# Variants of a minibinder against a Borreliaceae cytosolic protein

The target was a cytosolic protein from Borreliaceae, or possibly one domain of it.

Target sequence: MILISFNLNEERLSKSIDLSLSTRDLLIDIFYSGEQNFIENMNKKFSLVLLDLKPIYSSLVPAFMLNGRNIITVEGLKNTTFYETLIKVLLENDFGFCTNCFSSNVLLFYYLLKRKVIIRTDILGYYNTLKCHCLDVNTFLELYLQLEELERK

Starting binder sequence: GYEESLEKNKNFQLGVVREAIKAKGGSLTDEEFQEVADKLLEIDFEDNEALLDGEDAIDVQDRAADKYEELAKEVRAN

This is the structural model for those sequences.
């Protein structure tokens, strides 16, 4: 057991954890500790998260590496102007992500905006990492570019 | 598959931490632990970026194993 301290969506937390615990398992425990049967139905929950504004697959990163660092999940973005703008873009295009893809796509759009990615070949590279069936490449590009234009203003 | 690759990587990462503890006589200071964790995380950032760029997960894992082995050697030497 080791003690780590980190920020989750701007809230400082301290946790005593095993060295073998994954970041995904820690996040599930933090958000859903009383809902163990529900965990089996949480398909891709917390699959992609931002660690110090860099995307990680949370199953690949042991939780002990979070010490002294900042994690952003989609829950931490829901009260932001970015999220309001994203929802507006989705509604205007009559588009909705499935529940499996929502969190990862929201965080990827946020990451791309923070990096100010505007070159189409770079954007398409990131599209290939989503590997979801609810979004084709042209829709992804159009949604992102509309979002980027609105956030620039 | 992909889940088996994740378990392999965790074992390599934990192996590096155990080697660092052994090299320091059975315990790490908070600063020593953070230094090892930071070095492991840089490897994870590289691997996650490669996966996000669309690289094959098996190829990324094979390179990661080499990186963890090199770090383990560094830690044993210190």
């Amino acid at each position: 057991m080791i003690l780590i301290s980190f920020n989750l969506n701007e809230e400082r937390l301290s946790k005593s954890i095993d060295l073998s615990l994954s970041t995904r398992d820690l996040l599930i425990d933090i958000f859903y500790s009383g809902e163990q049967n529900f965990i089996e139905n949480m398909n891709k929950k917390f699959s992609l998260v931002l660690l110090d504004l860099k995307p990680i697959y949370s199953s690949l990163v042991p939780a002990f590496m979070l010490n002294g660092r900042n994690i952003i999940t989609v829950e931490g973005l829901k009260n932001t102007t970015f999220y309001e703008t994203l929802i507006k873009v989705l509604l205007e295009n009559d588009f909705g992500f499935c529940t499996n893809c929502f969190s990862s796509n929201v965080l990827l759009f946020y990451y791309l905006l923070k990096r100010k990615v505007i070159i189409r070949t770079d954007i398409l590279g990131y599209y290939n990492t989503l590997k979801c069936h609810c979004l084709d490449v042209n829709t992804f590009l159009e949604l992102y570019l509309q979002l980027e234009e609105l956030e620039r203003k | 598959g992909y889940e088996e690759s994740l378990e392999k990587n965790k074992n390599f990462q934990l192996g590096v931490v155990r080697e660092a503890i052994k090299a320091k006589g059975g315990s790490l200071t908070d600063e020593e632990f953070q230094e090892v964790a930071d070095k492991l995380l840089e490897i994870d950032f590289e691997d996650n970026e490669a996966l996000l760029d669309g690289e094959d997960a098996i190829d990324v894992q094979d390179r990661a194993a080499d990186k963890y082995e090199e770090l383990a050697k560094e830690v044993r030497a210190n």

All structures and outcomes here were predicted by a model, and none was tested experimentally.

## Both helices and the target's Y126 and L19 regions

Round 1 combined F33V, E49W and G54I in the binder and ranked lower than the starting design, which remained the parent sequence. On helix 2, F33 had packed against the target's I2, L19 and F64, and E49 had formed a salt bridge with target R115. G54, in a loop, had only grazed target T129. The variant could not be placed reliably on the target, and no single mutation could be blamed.

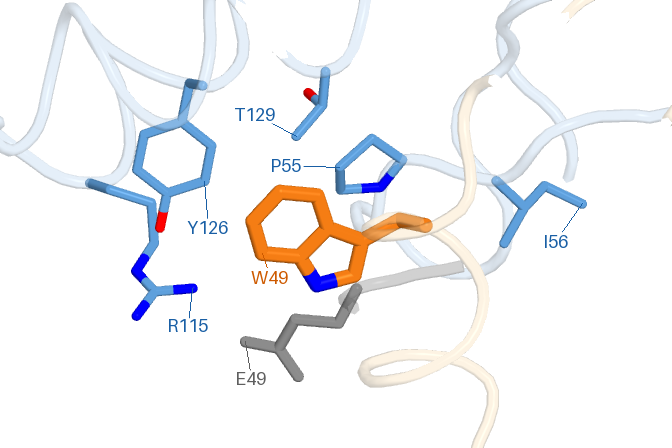
E49W, with the old side chain in gray, the new one in orange, and target residues including R115 and Y126 in blue. In every panel, a dashed line is a polar contact in that particular model; the description keeps to bonds found in a majority of the models.

In round 2, D53R raised predicted affinity sharply and entered the parent sequence. The aspartate on helix 2 had hardly reached target Y126, whereas the longer arginine lay against it. Binder E49 also gained hydrogen bonds to the target's Y111 and Y126, and binder K10 met target S20, although binder L6 left target S59. A closer fit around the tyrosines probably contributed.

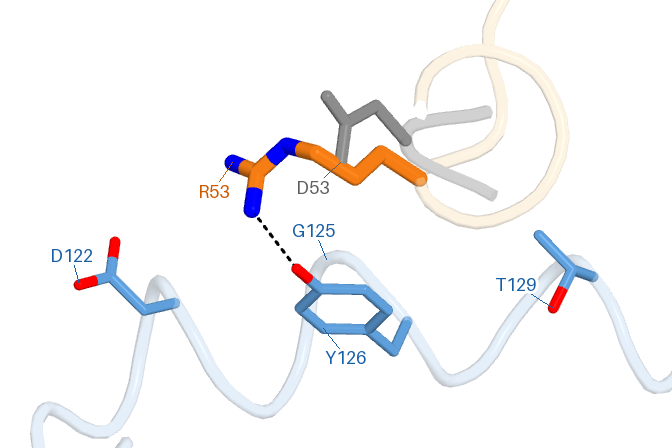
D53R beside the target's D122, G125, Y126 and T129.

Round 3 tried L14M on helix 1, which was predicted to be harmless but no better, and was not kept. Leucine had touched the target's L19 and S20. Methionine held only L19, and binder V17 lost target F64, suggesting some leeway in the packing here.

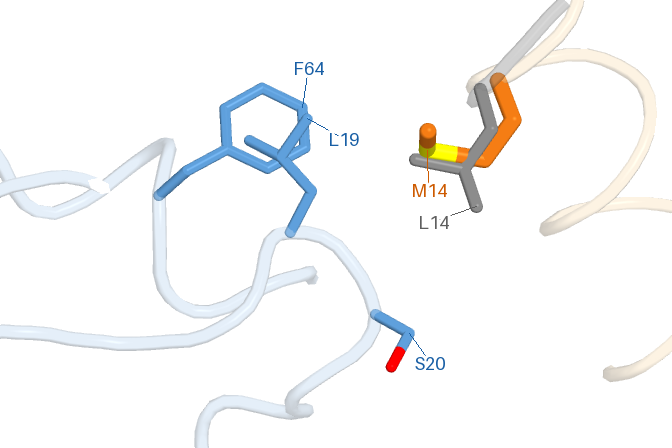
L14M near the target's L19, S20 and F64.

## Helix 2 along the target's P55 to Y57 strand

N48Y, in round 4, was predicted to be very damaging. The asparagine had rested on target I56 and hydrogen-bonded to the backbone of target Y57. Tyrosine merely packed against Y57, while binder D44 lost the target's V61 and M65. A small amide can satisfy an exposed backbone group on a strand, and the bulky ring probably could not fit the same way.

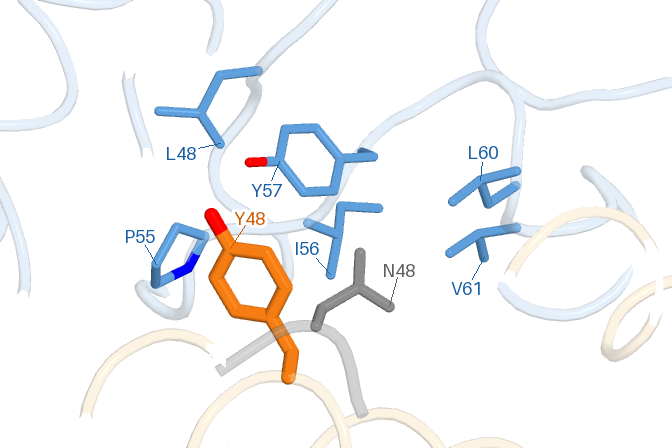
N48Y among target residues including P55, I56, Y57 and V61.

Round 5 tested N48M, and predicted affinity fell. Methionine spread across the target's P55, I56 and Y57, but the backbone hydrogen bond was gone. Helix 1 contacts also rearranged, with binder E3 and E7 reaching the target and binder Q13 leaving target P62. The extra packing apparently did not make up for the losses.

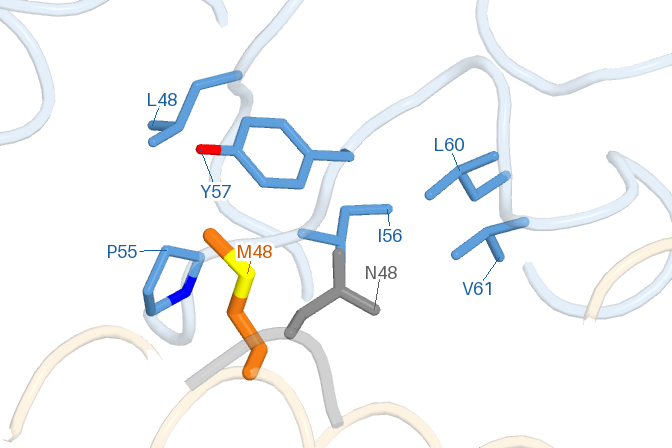
N48M alongside the target's P55, I56 and Y57.

With N48I, round 6 ranked below the parent sequence. Isoleucine touched the target's I56 and Y57 without the hydrogen bond. Binder R53 gained a salt bridge to target D122, but binder L52 lost the target's L48 and Y111. Every replacement for N48 lacked the bond to the strand, making that the likeliest shared cause, and the asparagine stayed.

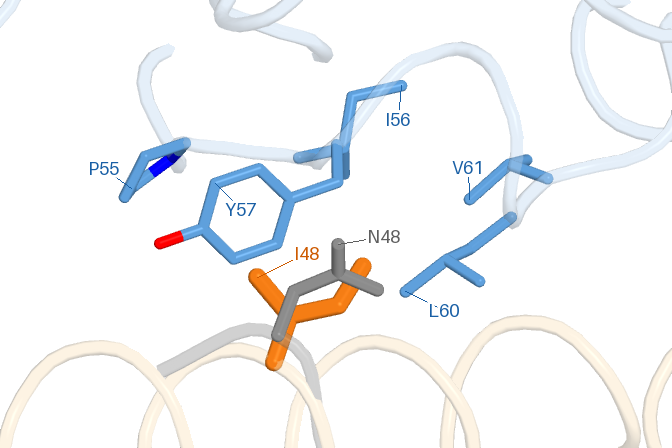
N48I with the target's P55, I56, Y57, L60 and V61.

## Helix 2 near the target's F64 and N67

Predicted affinity fell steeply with F33I in round 7. Isoleucine still reached the target's I2 and F64 but not L19, and binder L14 lost that leucine too as nearby contacts shifted. Hydrophobic character alone seemed insufficient, perhaps because this patch suited the reach and flat shape of phenylalanine.

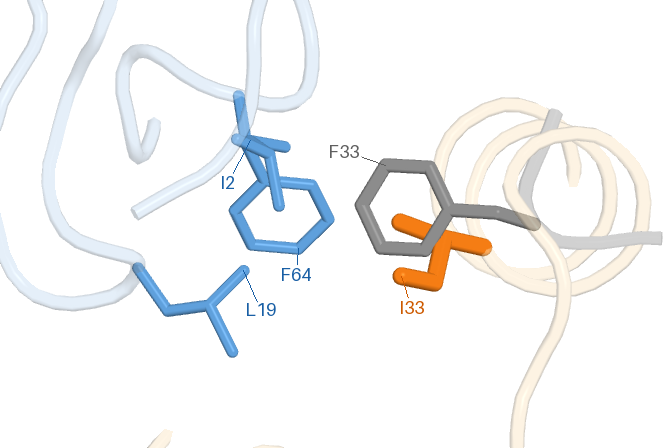
F33I facing the target's I2, L19 and F64.

Round 8 introduced Q34H, which was predicted to be harmful. Glutamine had hydrogen-bonded to both the backbone and the side chain of N67, in a target loop. Histidine lay against N67 and kept the side-chain bond but lost the backbone one, possibly because a rigid ring cannot place its polar atoms as a flexible amide does. The parent sequence retained F33 and Q34.

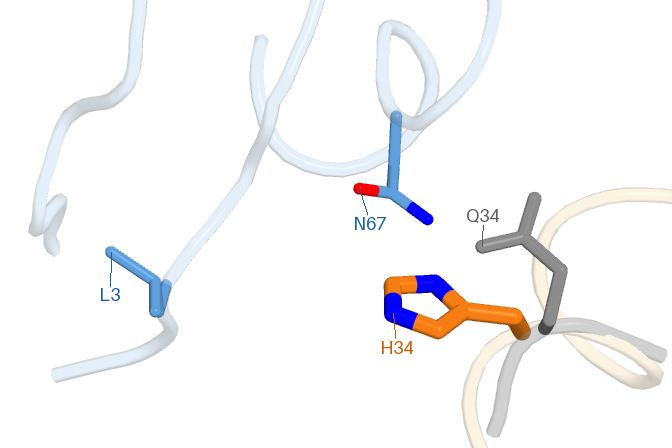
Q34H next to the target's L3 and N67.

## Helix 1 at the target's L60, and the packing face of helix 2

Round 9 brought together N9G, L52D and R53N, and ranked far lower. L52 had nestled among the target's L48, P55, L108, Y111 and Y126, with its backbone hydrogen-bonded to target T129. R53 had leaned on target Y126, and N9 had just brushed target L60. No dependable pose emerged for the variant. A charge in the largely nonpolar site of L52 was a plausible cause, though glycine can also destabilize a helix and the effects were not separated.

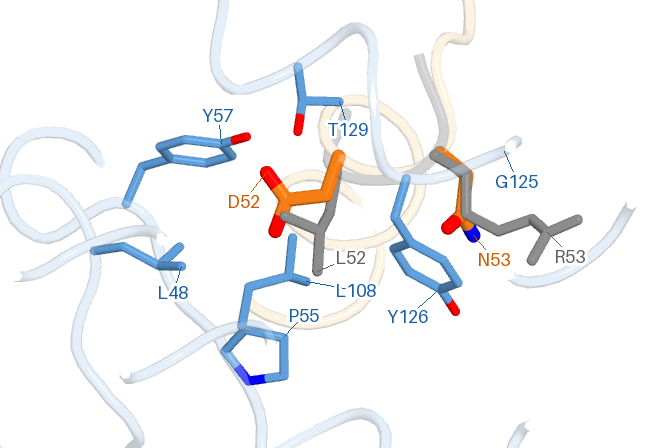
L52D and R53N laid onto the parent sequence's pose, near target residues including L48, P55, L108 and Y126.

In round 10, L6I, K10L and F45L were together predicted to be very harmful. Previously, L6 had contacted target L60, K10 target S20, and F45 the target's L51, K54 and I56. The binder now sat differently, with I6 against target N128 and neither new leucine in lasting contact. Binder E49 also lost its hydrogen bond to target Y126. Removing the F45 ring may have loosened the pose, but this round could not establish that.

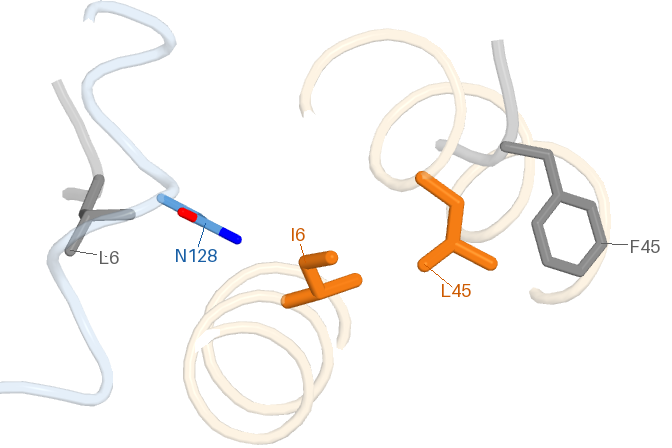
F45L and L6I with target N128, the old binder laid onto the new pose.

S5F, in round 11, was predicted to be helpful and joined D53R in the parent sequence. The serine on helix 1 had made no consistent contact. Phenylalanine reached L60 in a target helix, and neighboring binder L6 regained target S59. The ring probably extended the interface by covering more of the leucine's nonpolar surface.

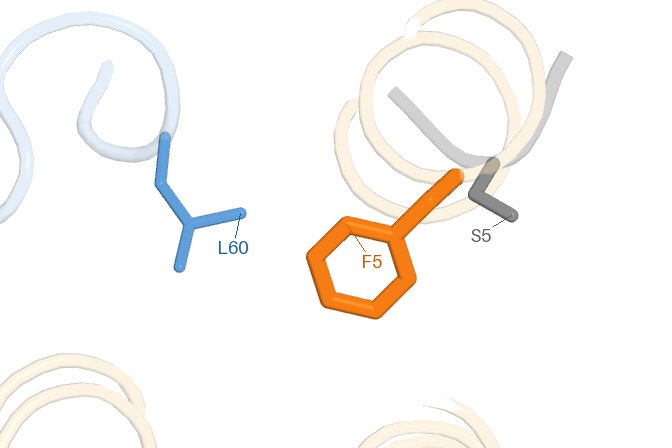
S5F beside the target's L60.

Round 12 combined L14R, N48Y and L52M, and predicted affinity dropped sharply. These mutations altered the residues that had met the target's L19 and S20, the backbone of its Y57, and its cluster around L108 and Y111, respectively. The variant's placement was too uncertain to read new contacts. N48Y had been very damaging alone and might have sufficed, leaving the roles of its companions unknown.

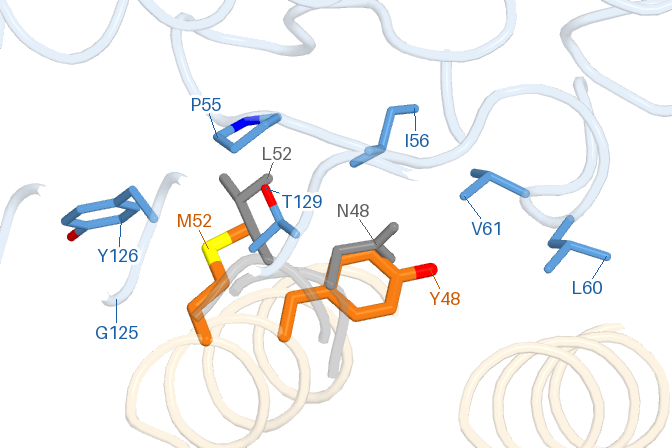
L52M and N48Y with target residues including P55, I56, Y126 and T129.

The round 13 variant, carrying N9S, F33Y and R53A, ranked far below the parent sequence. Serine only skimmed target L60, where N9 had packed. Tyrosine kept target I2 but lost L19 and F64, perhaps because its hydroxyl suited that nonpolar patch poorly. Alanine gave up target Y126 for a glancing contact with T129. Packing thinned at every mutated site, so any of them could have contributed.

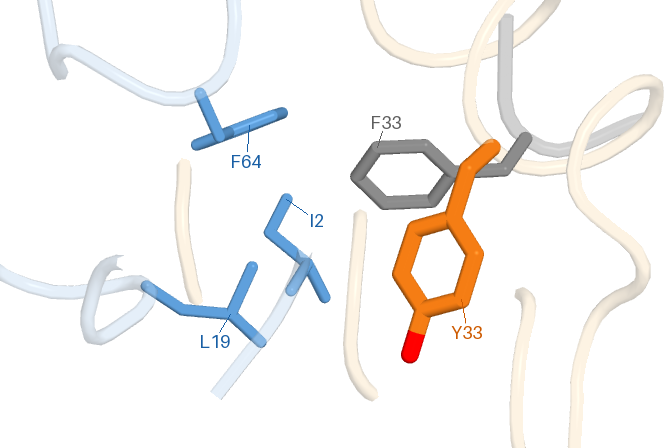
F33Y near the target's I2, L19 and F64.

Round 14 made the single mutation F45D, which was predicted to be severely damaging. The ring had covered the target's L51, K54 and I56, while aspartate offered only a salt bridge to K54. Farther along the helix, binder E49 lost its hydrogen bond to target Y111, and binder L52 and R53 came away from target Y111 and Y126, respectively. An ion pair was apparently a poor exchange for broad nonpolar packing.

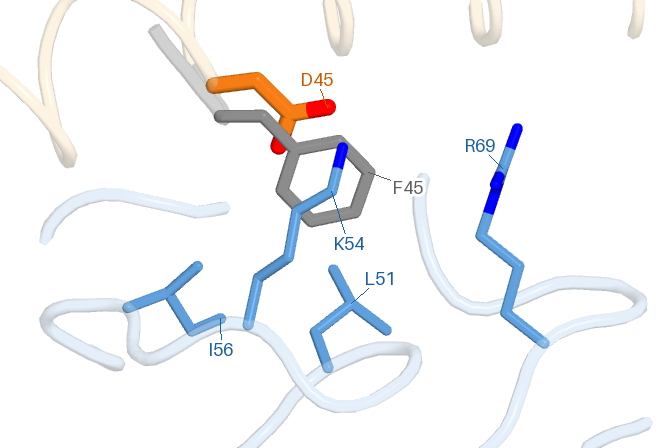
F45D among the target's L51, K54, I56 and R69.

With F5M, L41V and N48M in round 15, predicted affinity fell a long way. M5 did not keep the phenylalanine's hold on target L60. L41 had spanned the target's L51, M65 and R69, but the shorter valine reached only M65. M48 again traded the backbone hydrogen bond for packing along the strand. Since N48M alone had cost less in an earlier parent sequence, the other mutations probably added to the harm.

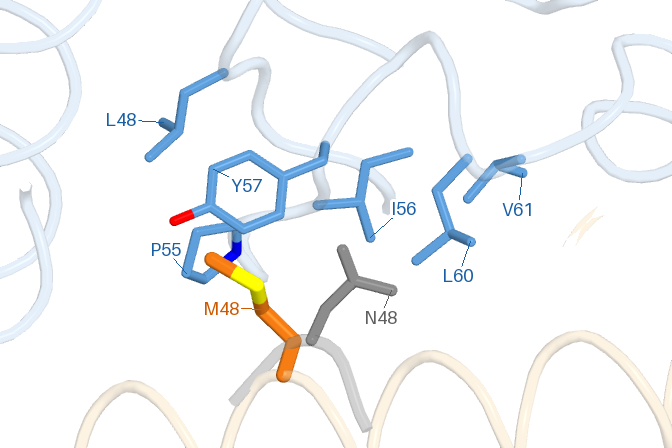
N48M by target residues including P55, I56 and Y57.

Round 16 tested L6I alone. It was predicted to be tolerated, with about the same rank, and was not adopted. Isoleucine packed against the target's S59 and L60 just as leucine had. Elsewhere, binder R53 came close to the similarly charged target R115 without an evident net penalty. The result suggested that L6I had not driven the fall in round 10.

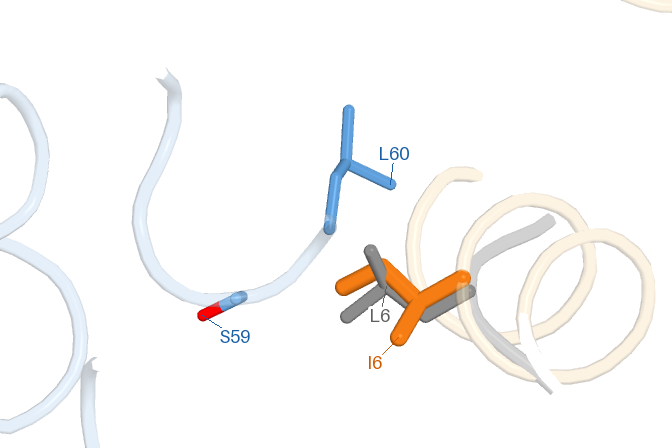
L6I against the target's S59 and L60.

In round 17, Y2E, L6I and R18E were jointly predicted to be advantageous, and all passed into the parent sequence. Y2 had scarcely touched target S59, and E2 made no persistent contact, nor did either residue at binder position 18. I6 kept the target's S59 and L60, while binder Q13 gained a hydrogen bond to the backbone of that L60. Because L6I alone had been neutral, the glutamates may have mattered, perhaps through overall charge, but contacts at the mutated positions did not explain the gain.

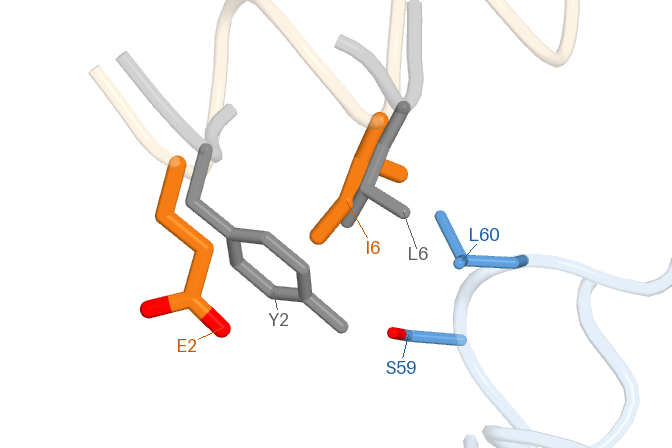
L6I and Y2E with the target's S59 and L60.

N9Y left predicted affinity essentially unchanged in round 18 and was not carried forward. In this parent sequence, N9 hydrogen-bonded to the backbone of target L60. Tyrosine packed against L60 instead, and binder K10 lost target S20. Unlike at binder position 48, packing seemed able to compensate for a backbone bond here.

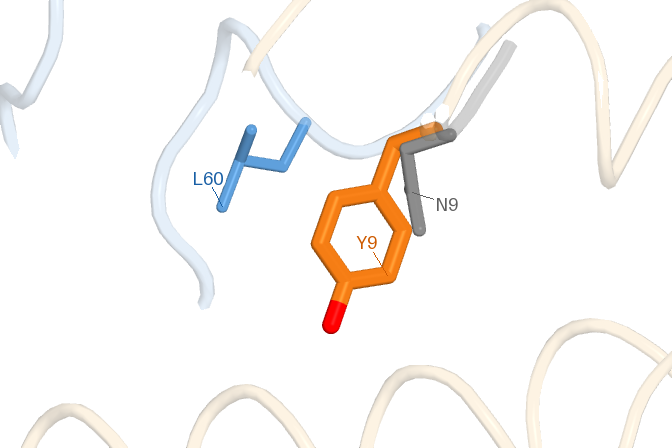
N9Y next to the target's L60.

Round 19 combined L14Y, F45I and L52Q and ranked much lower, leaving the parent sequence in place. Y14 held target L19 but not S20, and I45 only grazed target K54, without the ring's contacts to L51 and I56. Q52 hydrogen-bonded to the target's P55 backbone, N128 and T129, but no longer packed against its L48, L108, Y111 or Y126. New polar contacts seemingly failed to replace nonpolar packing, although each mutation's share was unknown.

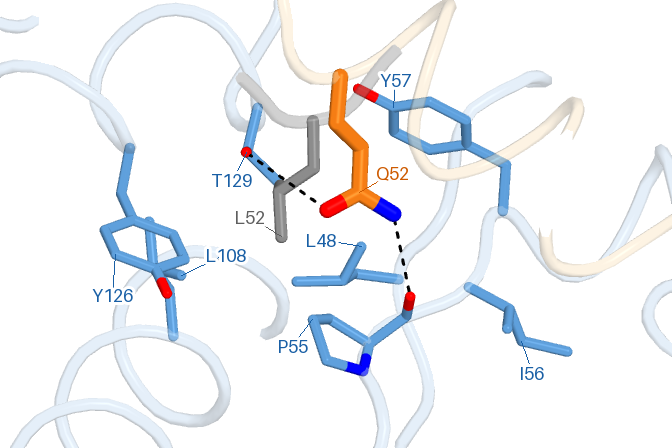
L52Q among target residues including P55, Y57, L108, Y126 and T129.

## The interface as a whole

The best design came from round 17 and ranked far above the start. It carried Y2E, S5F, L6I, R18E and D53R.

Its sequence: GEEEFIEKNKNFQLGVVEEAIKAKGGSLTDEEFQEVADKLLEIDFEDNEALLRGEDAIDVQDRAADKYEELAKEVRAN

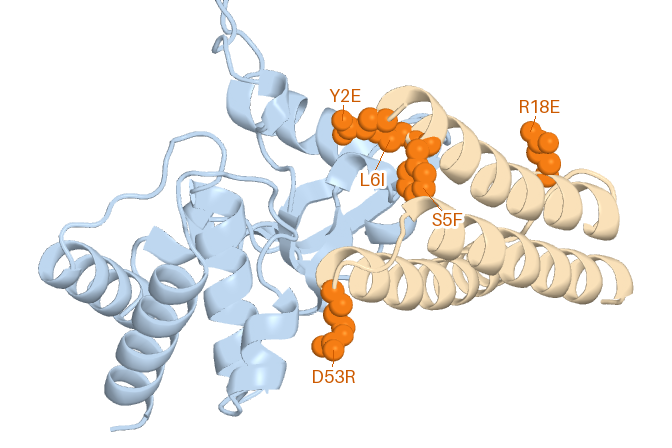
The whole final complex, with the target in pale blue, the binder in pale orange and the side chains that differ from the start as orange spheres.

The predictions favored a binder whose helix 2 supplied well-fitted hydrophobic side chains: F33 on the target's I2, L19 and F64, F45 on its L51, K54 and I56, and L52 in the cluster around its L108 and Y111. Single mutations supported both phenylalanines, whereas the evidence for binder L52 and L41 came only from combinations. Among these residues, the preferred polar side chains were the amides of N48 and Q34, bonded to the target backbone at Y57 and N67. Arginine was strongly preferred to aspartate at binder position 53, where it lay on target Y126 while binder E49 engaged the target's Y111, Y126 and R115.

On helix 1, the predictions favored phenylalanine at position 5 against target L60 and, as a set, Y2E, L6I and R18E, while tolerating L14M and N9Y. They argued against replacing the rings at binder positions 33 and 45 with smaller side chains, against giving up the backbone hydrogen bonds at 34 and 48 for extra packing, and, less certainly, against a polar or charged residue at 52.